Scientist: The chemical problem is a surface that mixes greasy side chains with polar groups, so a binder must repay the cost of stripping water from both. The target belongs to the GroES chaperonin family.

Target sequence: MTKTTPQVVIKAIEDAIRLLNITKCQFKVISPTGDEFGALEVAPKKKKRHVTNRAYGELSAHYDKHIDYSAAPGDCVRIPLGKYTGHEIRAGACSKLSTLWGKKTYKTVITDDEVQILRTA

The starting 68-residue minibinder: DEEEEEDAAVVEEARRNGPMAQVAAALLRLLRAVAPAGQESRLRITVSDPKLRRVVRYARRLVEQEAQ

A model of the two together, with the target as the first chain:
């Protein structure tokens, strides 16, 4: 049986906690069942980051205006980064494009200036 | 992807550091223990060390790729 049991997960958590203590870093591990392990809170409140000040639909509005959703296989879509990271844009755009075009229909490249999306199928 | 290559380099450096290598292996084993039930997203690991944070991120990505 390759299924995970509670004892296997608990053992793995205990091993990780023991080794994390050796590193002397602050850590917190929350098991899938909600059990908490750790010495201290690592990030109690991170509410003043510029990302959290971003409007909920602002990111999607940004890449939506640059993506040609009617692009055919062989076409390349380029999305300027602006104030966003390439990973944010890729993650959001890929979710939408997988729904619209289907899985495995495009490839992405993140550059310093753009997220580039090539429709392959 | 560029981020995946950078994370791999950080993990490789951690392997040369004995205590860091042991932590990385334990975290990977933990993530692999929860992955069959699809519960890796319910397992939350927060660390204060930036190098360990990259190790956790890389291990999650590796396990996610293995599940695909």
């Amino acid at each position: 049986m390759t299924k995970t049991t509670p004892q296997v997960v608990i053992k793995a958590i205990e091993d990780a906690i023991r080794l994390l203590n050796i590193t002397k870093c602050q850590f917190k591990v929350i098991s899938p069942t909600g059990d908490e392990f750790g010495a201290l809170e690592v990030a109690p409140k991170k509410k003043k980051r510029h990302v959290t000040n971003r409007a909920y639909g602002e990111l999607s509005a940004h890449y939506d205006k640059h993506i040609d959703y009617s692009a055919a296989p062989g076409d390349c879509v380029r999305i300027p980064l602006g104030k966003y990271t390439g990973h944010e844009i890729r993650a959001g755009a890929c979710s939408k494009l997988s729904t619209l075009w289907g899985k495995k229909t495009y490839k992405t490249v993140i550059t310093d200036d753009e997220v580039q999306i090539l429709r392959t199928a | 992807d560029e981020e995946e290559e950078e994370d791999a380099a950080v993990v490789e450096e951690a392997r040369r550091n004995g205590p860091m290598a042991q932590v990385a292996a334990a975290l990977l084993r933990l993530l692999r223990a929860v992955a069959p039930a699809g519960q890796e997203s319910r397992l939350r690991i927060t660390v204060s060390d930036p190098k360990l944070r990259r190790v956790v991120r890389y291990a999650r990505r590796l396990v996610e790729q293995e599940a695909q």

Colleague: Every structure and binding outcome here is computed, not measured. Each step edits the template, the best design so far, and the starting one has no reliable predicted pose.

Scientist: Does predicted binding survive Asp1→Asn, Glu2→Trp and Glu3→Tyr intact?

Colleague: Yes, about intact. The binder's N-terminus trades acids for an amide and aromatic rings, but its placement stays uncertain. The template stays.

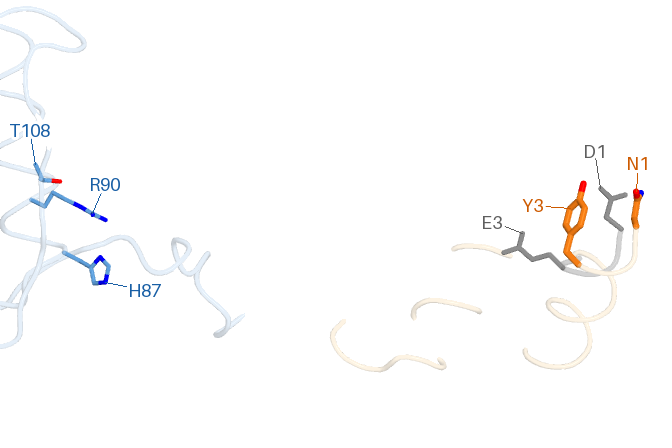
Binder edits Glu3→Tyr and Asp1→Asn with target His87, Arg90 and Thr108; old side chains are gray, new ones orange and target residues blue. Only one of the repeated predictions is pictured each time, with dashes for its possible hydrogen bonds; the description keeps to bonds found in a majority of the models.

Scientist: Is the variant with Asp1→Pro, Leu30→Trp and Leu43→Gly predicted to bind worse than the template?

Colleague: Yes, worse. Helix 2 takes on a bulky ring and a loop loses a greasy side chain, but without a dependable pose, contacts cannot explain it.

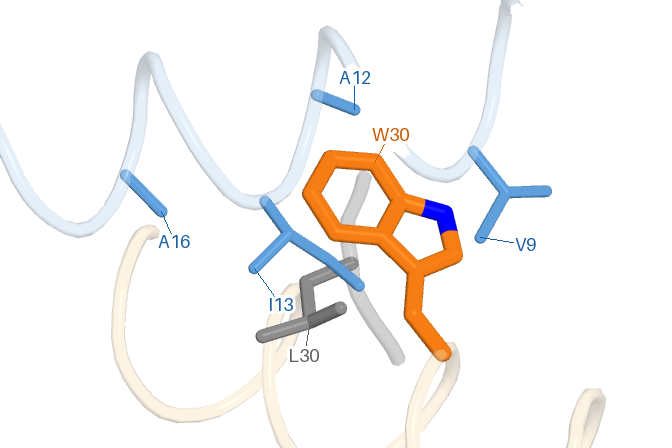
Leu30→Trp with target Val9, Ala12, Ile13 and Ala16.

Scientist: Do Asp1→Tyr, Gln22→Tyr and Pro36→Leu make a weaker predicted binder?

Colleague: No, it is essentially unchanged. Extra hydrophobic surface at the terminus and on helix 2 yields no settled pose, so the template stays.

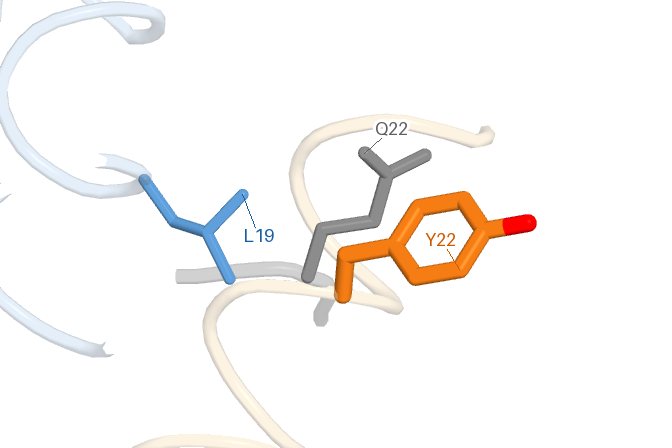
Gln22→Tyr with target Leu19.

Scientist: Would Glu3→Arg, Val34→Gln and Ser48→Leu be expected to bind better or worse?

Colleague: Worse. Helix 1 has a charge reversed, helix 2 gains a polar group and a loop loses a hydroxyl. The pose is too uncertain to assign blame.

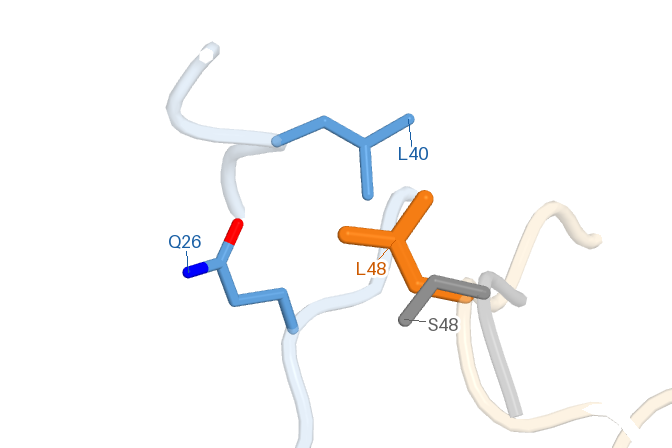
Ser48→Leu, superposed, with target Gln26 and Leu40.

Scientist: Quick check on Glu3→Gln, Ala26→Leu and Leu43→Lys: gain, loss or wash?

Colleague: A predicted loss. Added bulk on helix 2 or charge at a greasy loop position could be responsible, but no trustworthy contacts tell us.

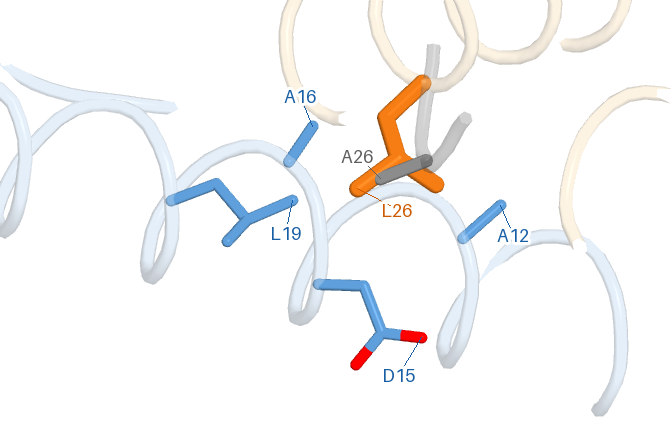
Ala26→Leu with target Ala12, Asp15, Ala16 and Leu19.

Scientist: Does predicted binding survive Glu2→Leu, Gln22→Asp and Ile45→Arg?

Colleague: No, it weakens, still without a clear pose. Aspartate suits helices poorly, and arginine replaces a strand-favoring hydrophobic residue, though either cause is conjecture.

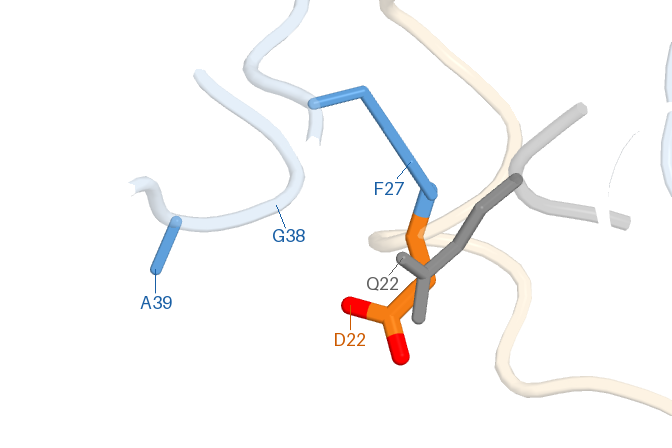
Gln22→Asp, superposed, with target Phe27, Gly38 and Ala39.

Scientist: Is the variant with Asp1→Ser, Glu2→Pro and Ala67→Gln predicted to be worse?

Colleague: No, equivalent. All three lie near the binder's ends, and none touches the target consistently. The starting design remains the template.

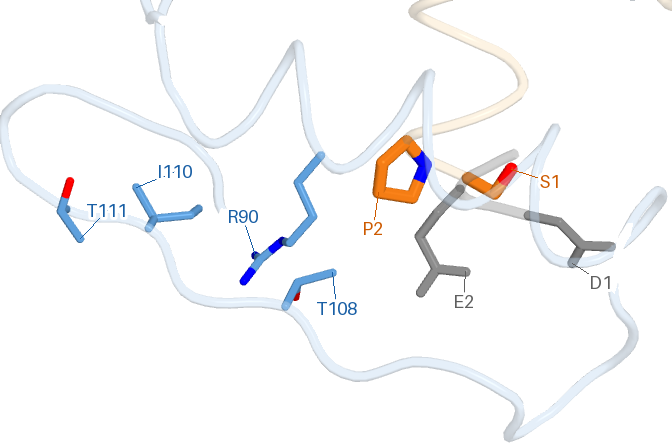
Asp1→Ser and Glu2→Pro with target Arg90, Thr108, Ile110 and Thr111.

Scientist: Do Pro36→Ala, Ala37→Arg and Thr46→Tyr make a weaker predicted binder?

Colleague: No, a stronger one, and a defined pose appears. On binder helix 2, Ala36 rests against target Thr4, while Arg37 lies along target Thr4, Thr5 and Pro6. On the binder's strand, Tyr46 forms a backbone hydrogen bond with target Lys28 and packs against it and target Val42. Removing proline may steady the helix, and arginine's long chain offers packing surface, but the credit is shared. This becomes the template.

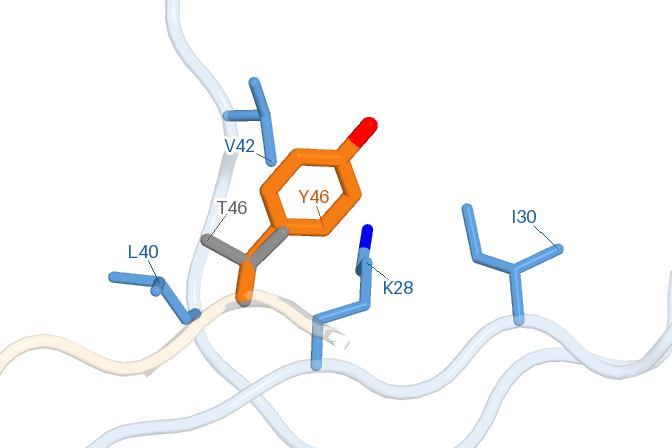
Thr46→Tyr with target Lys28, Ile30, Leu40 and Val42.

Scientist: Would Leu27→Phe, Leu43→Tyr and Arg44→Leu be expected to bind better or worse?

Colleague: Worse, and the pose becomes unreliable. In the template, binder Leu27 grazes target Ala16, Leu43 meets target Pro32, and Arg44 pairs its backbone with target Ile30 and packs against it. Leucine keeps that backbone, so the rings may be crowding the fold or interface.

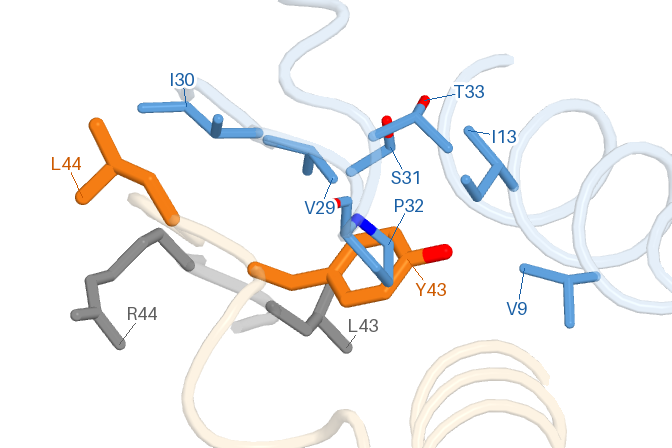
Arg44→Leu and Leu43→Tyr, superposed, with target Val9, Ile13, Val29, Ile30, Ser31 and Pro32.

Scientist: Leu27→Lys, Arg37→Met and Arg42→Met: gain, loss or wash?

Colleague: A large predicted loss, with no dependable pose. Binder Arg37 had covered target Thr4 through Pro6, and Arg42 had touched target Pro32. Methionine keeps much of their reach but neither charge. Binder Leu27 makes little target contact, so lysine might instead disturb the binder's own core.

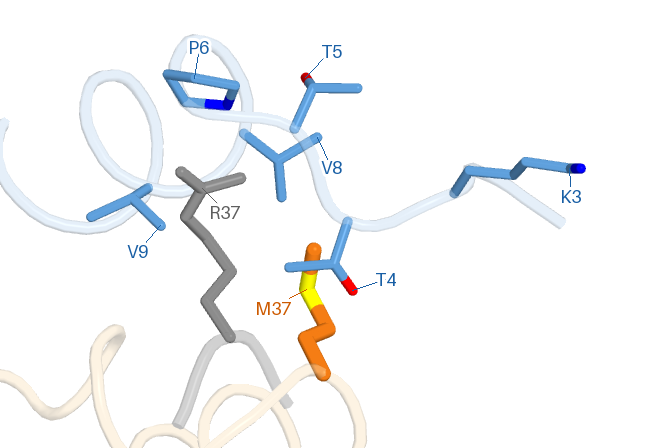
Arg37→Met, superposed, with target Thr4, Thr5, Pro6 and Val9.

Scientist: Does predicted binding survive Gly18→Pro, Pro19→Leu and Gln22→Arg?

Colleague: Yes, and it improves, giving a new template. Binder position 19, early in helix 2, had no lasting contact; leucine now reaches Ile22 and Thr23 on the target's helix, plausibly burying greasy surface. Binder Arg22 leans on target Leu19 as glutamine did, and Pro18 makes no steady contact. Elsewhere, binder Leu52 gains target Thr23, while binder Val23 loses target Leu20.

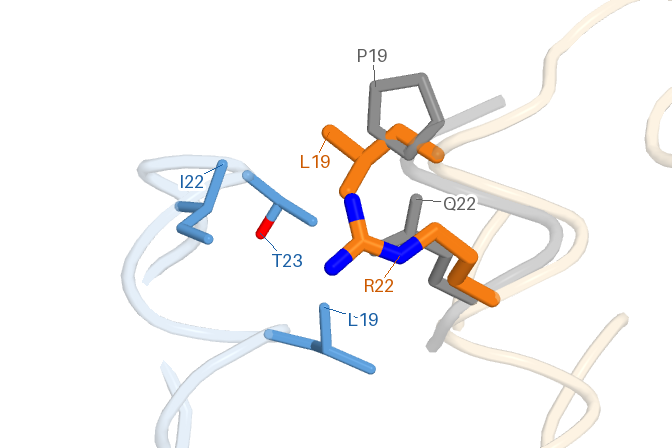
Pro19→Leu and Gln22→Arg with target Leu19, Ile22 and Thr23.

Scientist: Is the variant with Val34→Leu, Arg42→Lys and Tyr46→Gly predicted to be worse?

Colleague: No, equivalent, so the template stays. Binder Leu34 keeps target Val9 and Pro32, and Lys42 keeps target Pro32, though Arg37 loses target Thr5. Gly46 gives up target Val42 but retains the backbone bond to target Lys28. That suggests the strand pairing matters more than the ring.

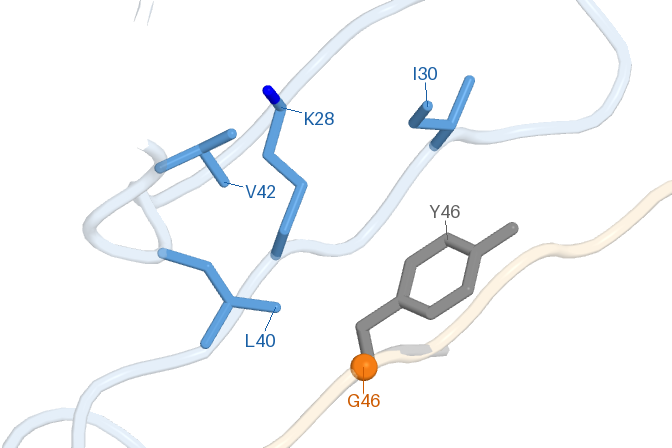
Tyr46→Gly with target Lys28, Ile30, Leu40 and Val42.

Scientist: Do Asp1→Ser, Ala9→Ile and Leu52→Ile make a weaker predicted binder?

Colleague: No, a stronger one, and all three carry forward. Only Ile52, on binder helix 3, touches the target steadily, keeping target Thr23 and Cys25 and adding Leu20. Its branching may suit that largely nonpolar patch, though the other edits could contribute. Binder Tyr46 shifts its packing from target Val42 to Lys28, and binder Val23 loses target Leu19.

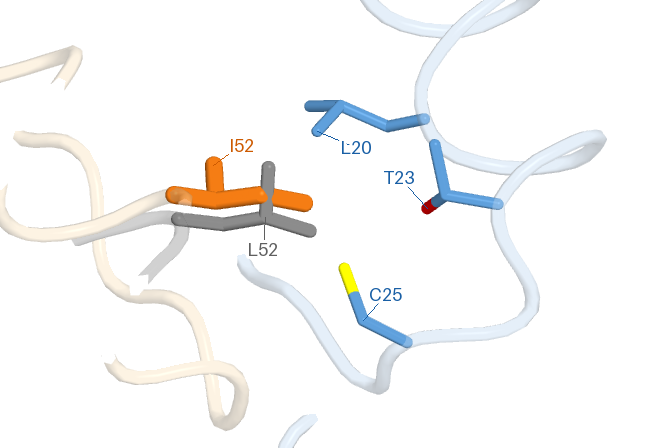
Leu52→Ile with target Leu20, Thr23 and Cys25.

Scientist: Would Glu2→Pro, Leu30→Ala and Glu40→Phe be expected to bind better or worse?

Colleague: Better, and this becomes the template. Binder Ala30 meets target Ala12 and Ile13 as leucine did, while Pro2 and Phe40 make no lasting contact. Binder Arg37 gains target Val9 and Leu43 gains target Ile13, while Val34 loses target Val9 and Ile52 loses target Leu20. A smaller residue may let the helices sit closer, consistent with the earlier tryptophan result, though neither edit comes alone.

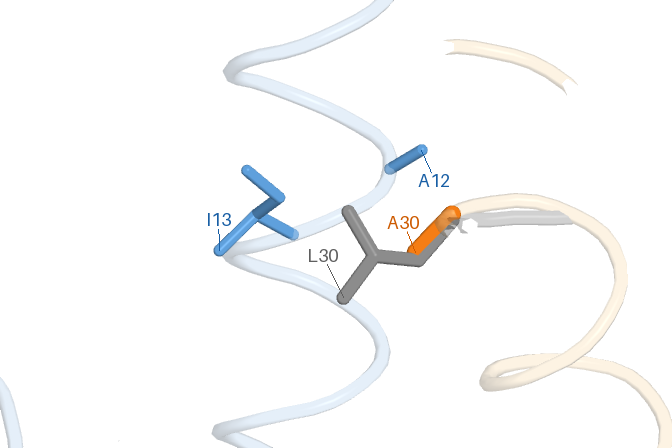
Leu30→Ala, superposed, with target Ala12 and Ile13.

Scientist: Leu19→Gln, Leu27→Ser and Ser48→Tyr: gain, loss or wash?

Colleague: A large predicted loss, and the pose is no longer credible. Binder Leu19 had covered target Ile22 and Thr23, and Leu27 had brushed target Ala16; both turn polar. Binder Ser48 had bonded to the backbone of target Gln26 through both backbone and side chain. Tyrosine, like leucine earlier, cannot put a hydroxyl in the same place. Any of these could matter.

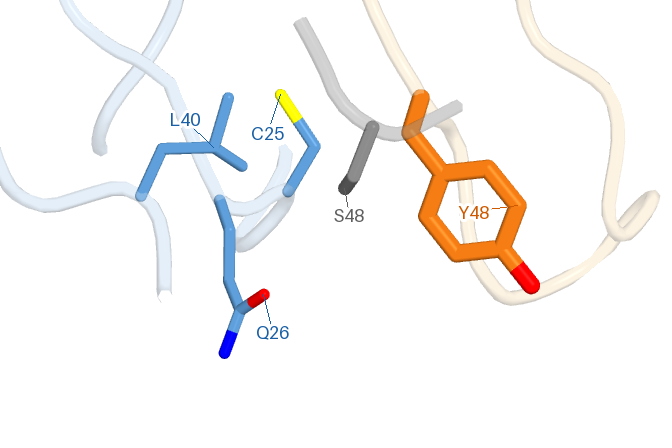
Ser48→Tyr, superposed, with target Cys25, Gln26 and Leu40.

Scientist: Does predicted binding survive Arg44→Ala, Tyr46→Phe and Arg57→Tyr?

Colleague: No, it weakens. Binder Ala44 and Phe46 keep their backbone bonds, but the ring moves from target Lys28 to Lys107, Val109, Gln116 and Leu118. Binder position 57, previously free, now packs against target Cys76 and Arg78 and hydrogen-bonds to Glu114. Binder Glu6 gains a salt bridge to target Arg78, while Ala36 loses target Thr4. Touching another region brings no predicted benefit, and the contacts don't explain the drop.

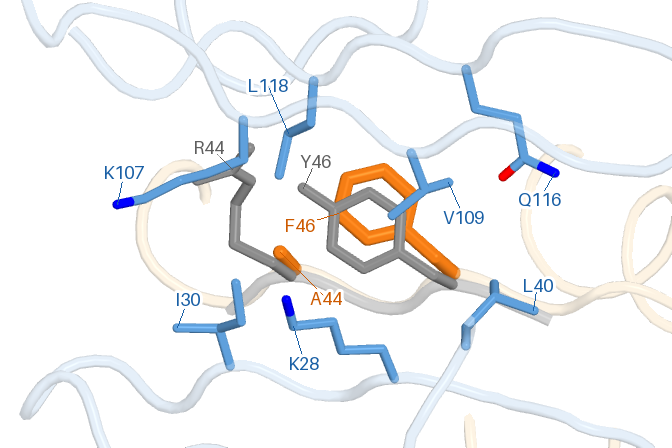
Tyr46→Phe and Arg44→Ala, superposed, with target Lys28, Ile30, Lys107, Val109, Gln116 and Leu118.

Scientist: Is the variant with Leu31→Tyr, Ser41→Glu and Asp49→Ser predicted to be worse?

Colleague: No, equivalent, and the template stays. Binder positions 31 and 41 have no steady contact either way, and loop position 49 still only skims target Cys25. Binder Tyr46 stops packing against target Lys28, again suggesting its ring is secondary.

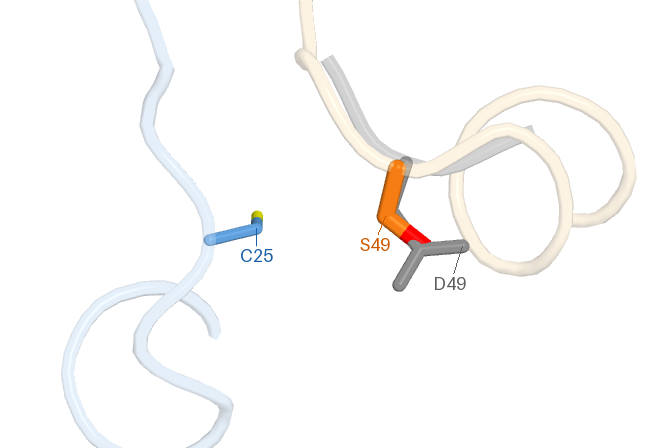
Asp49→Ser with target Cys25.

Scientist: Do Arg29→Val, Ala33→Gly and Leu43→Phe make a weaker predicted binder?

Colleague: Yes, weaker. Binder Val29 grazes target Ala12 as arginine did. Ala33 had packed against target Val9, whereas glycine only brushes it and target Thr4. Binder Phe43 keeps target Ile13 and adds Val29, Ser31 and Pro32. Perhaps that cannot offset the lost methyl group and two poorer helix formers, or perhaps the ring fits badly.

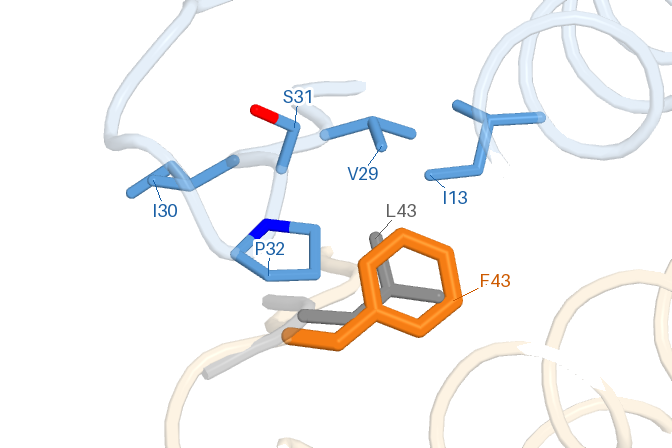
Leu43→Phe, superposed, with target Ile13, Val29, Ile30, Ser31 and Pro32.

Scientist: Which design comes out best overall?

Colleague: The template from the Glu2→Pro, Leu30→Ala and Glu40→Phe step. It is predicted to bind far better than the start, with a confidently modelled interface.

Its sequence: SPEEEEDAIVVEEARRNPLMARVAAALLRALRAVAARGQFSRLRIYVSDPKIRRVVRYARRLVEQEAQ

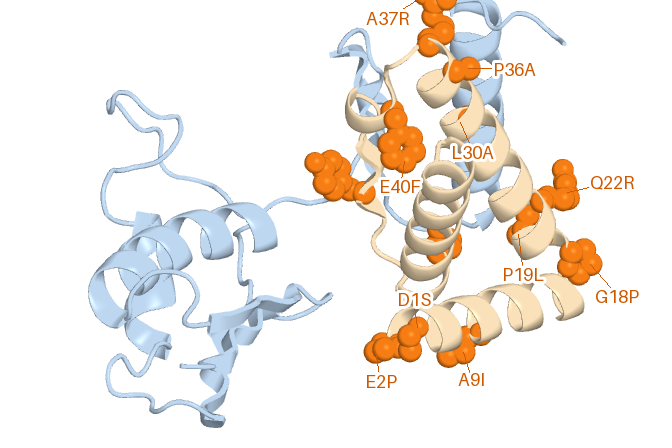
The final complex, target pale blue and binder pale orange, with side chains that differ from the start as orange spheres.

Scientist: So what does this target want from a binder?

Colleague: The predictions favor a helix against its helix and a strand paired with its strand. On binder helix 2, they favor small side chains at 26, 30 and 33, facing target Ala16, Ala12, Ile13 and Val9. At one end, hydrophobic binder Leu19 covers target Ile22 and Thr23; at the other, long, polar-tipped Arg37 packs along target Thr4 to Pro6 and bonds to the Thr4 backbone.

Binder positions 44, 46 and 48 pair through their backbones with target Ile30, Lys28 and Gln26. The side chain at 46 looks dispensable, whereas 48 seems to suit a small hydroxyl. Aliphatic residues at binder 43, 45, 47 and 52 cover target Ile13, Val29, Cys25 and Thr23.

The predictions discourage bulk at binder 26, 30 and 48, glycine at 33, and replacing Leu27 or Leu43, while edits at the termini show no clear benefit. Since every edit comes with others, these preferences remain inferences.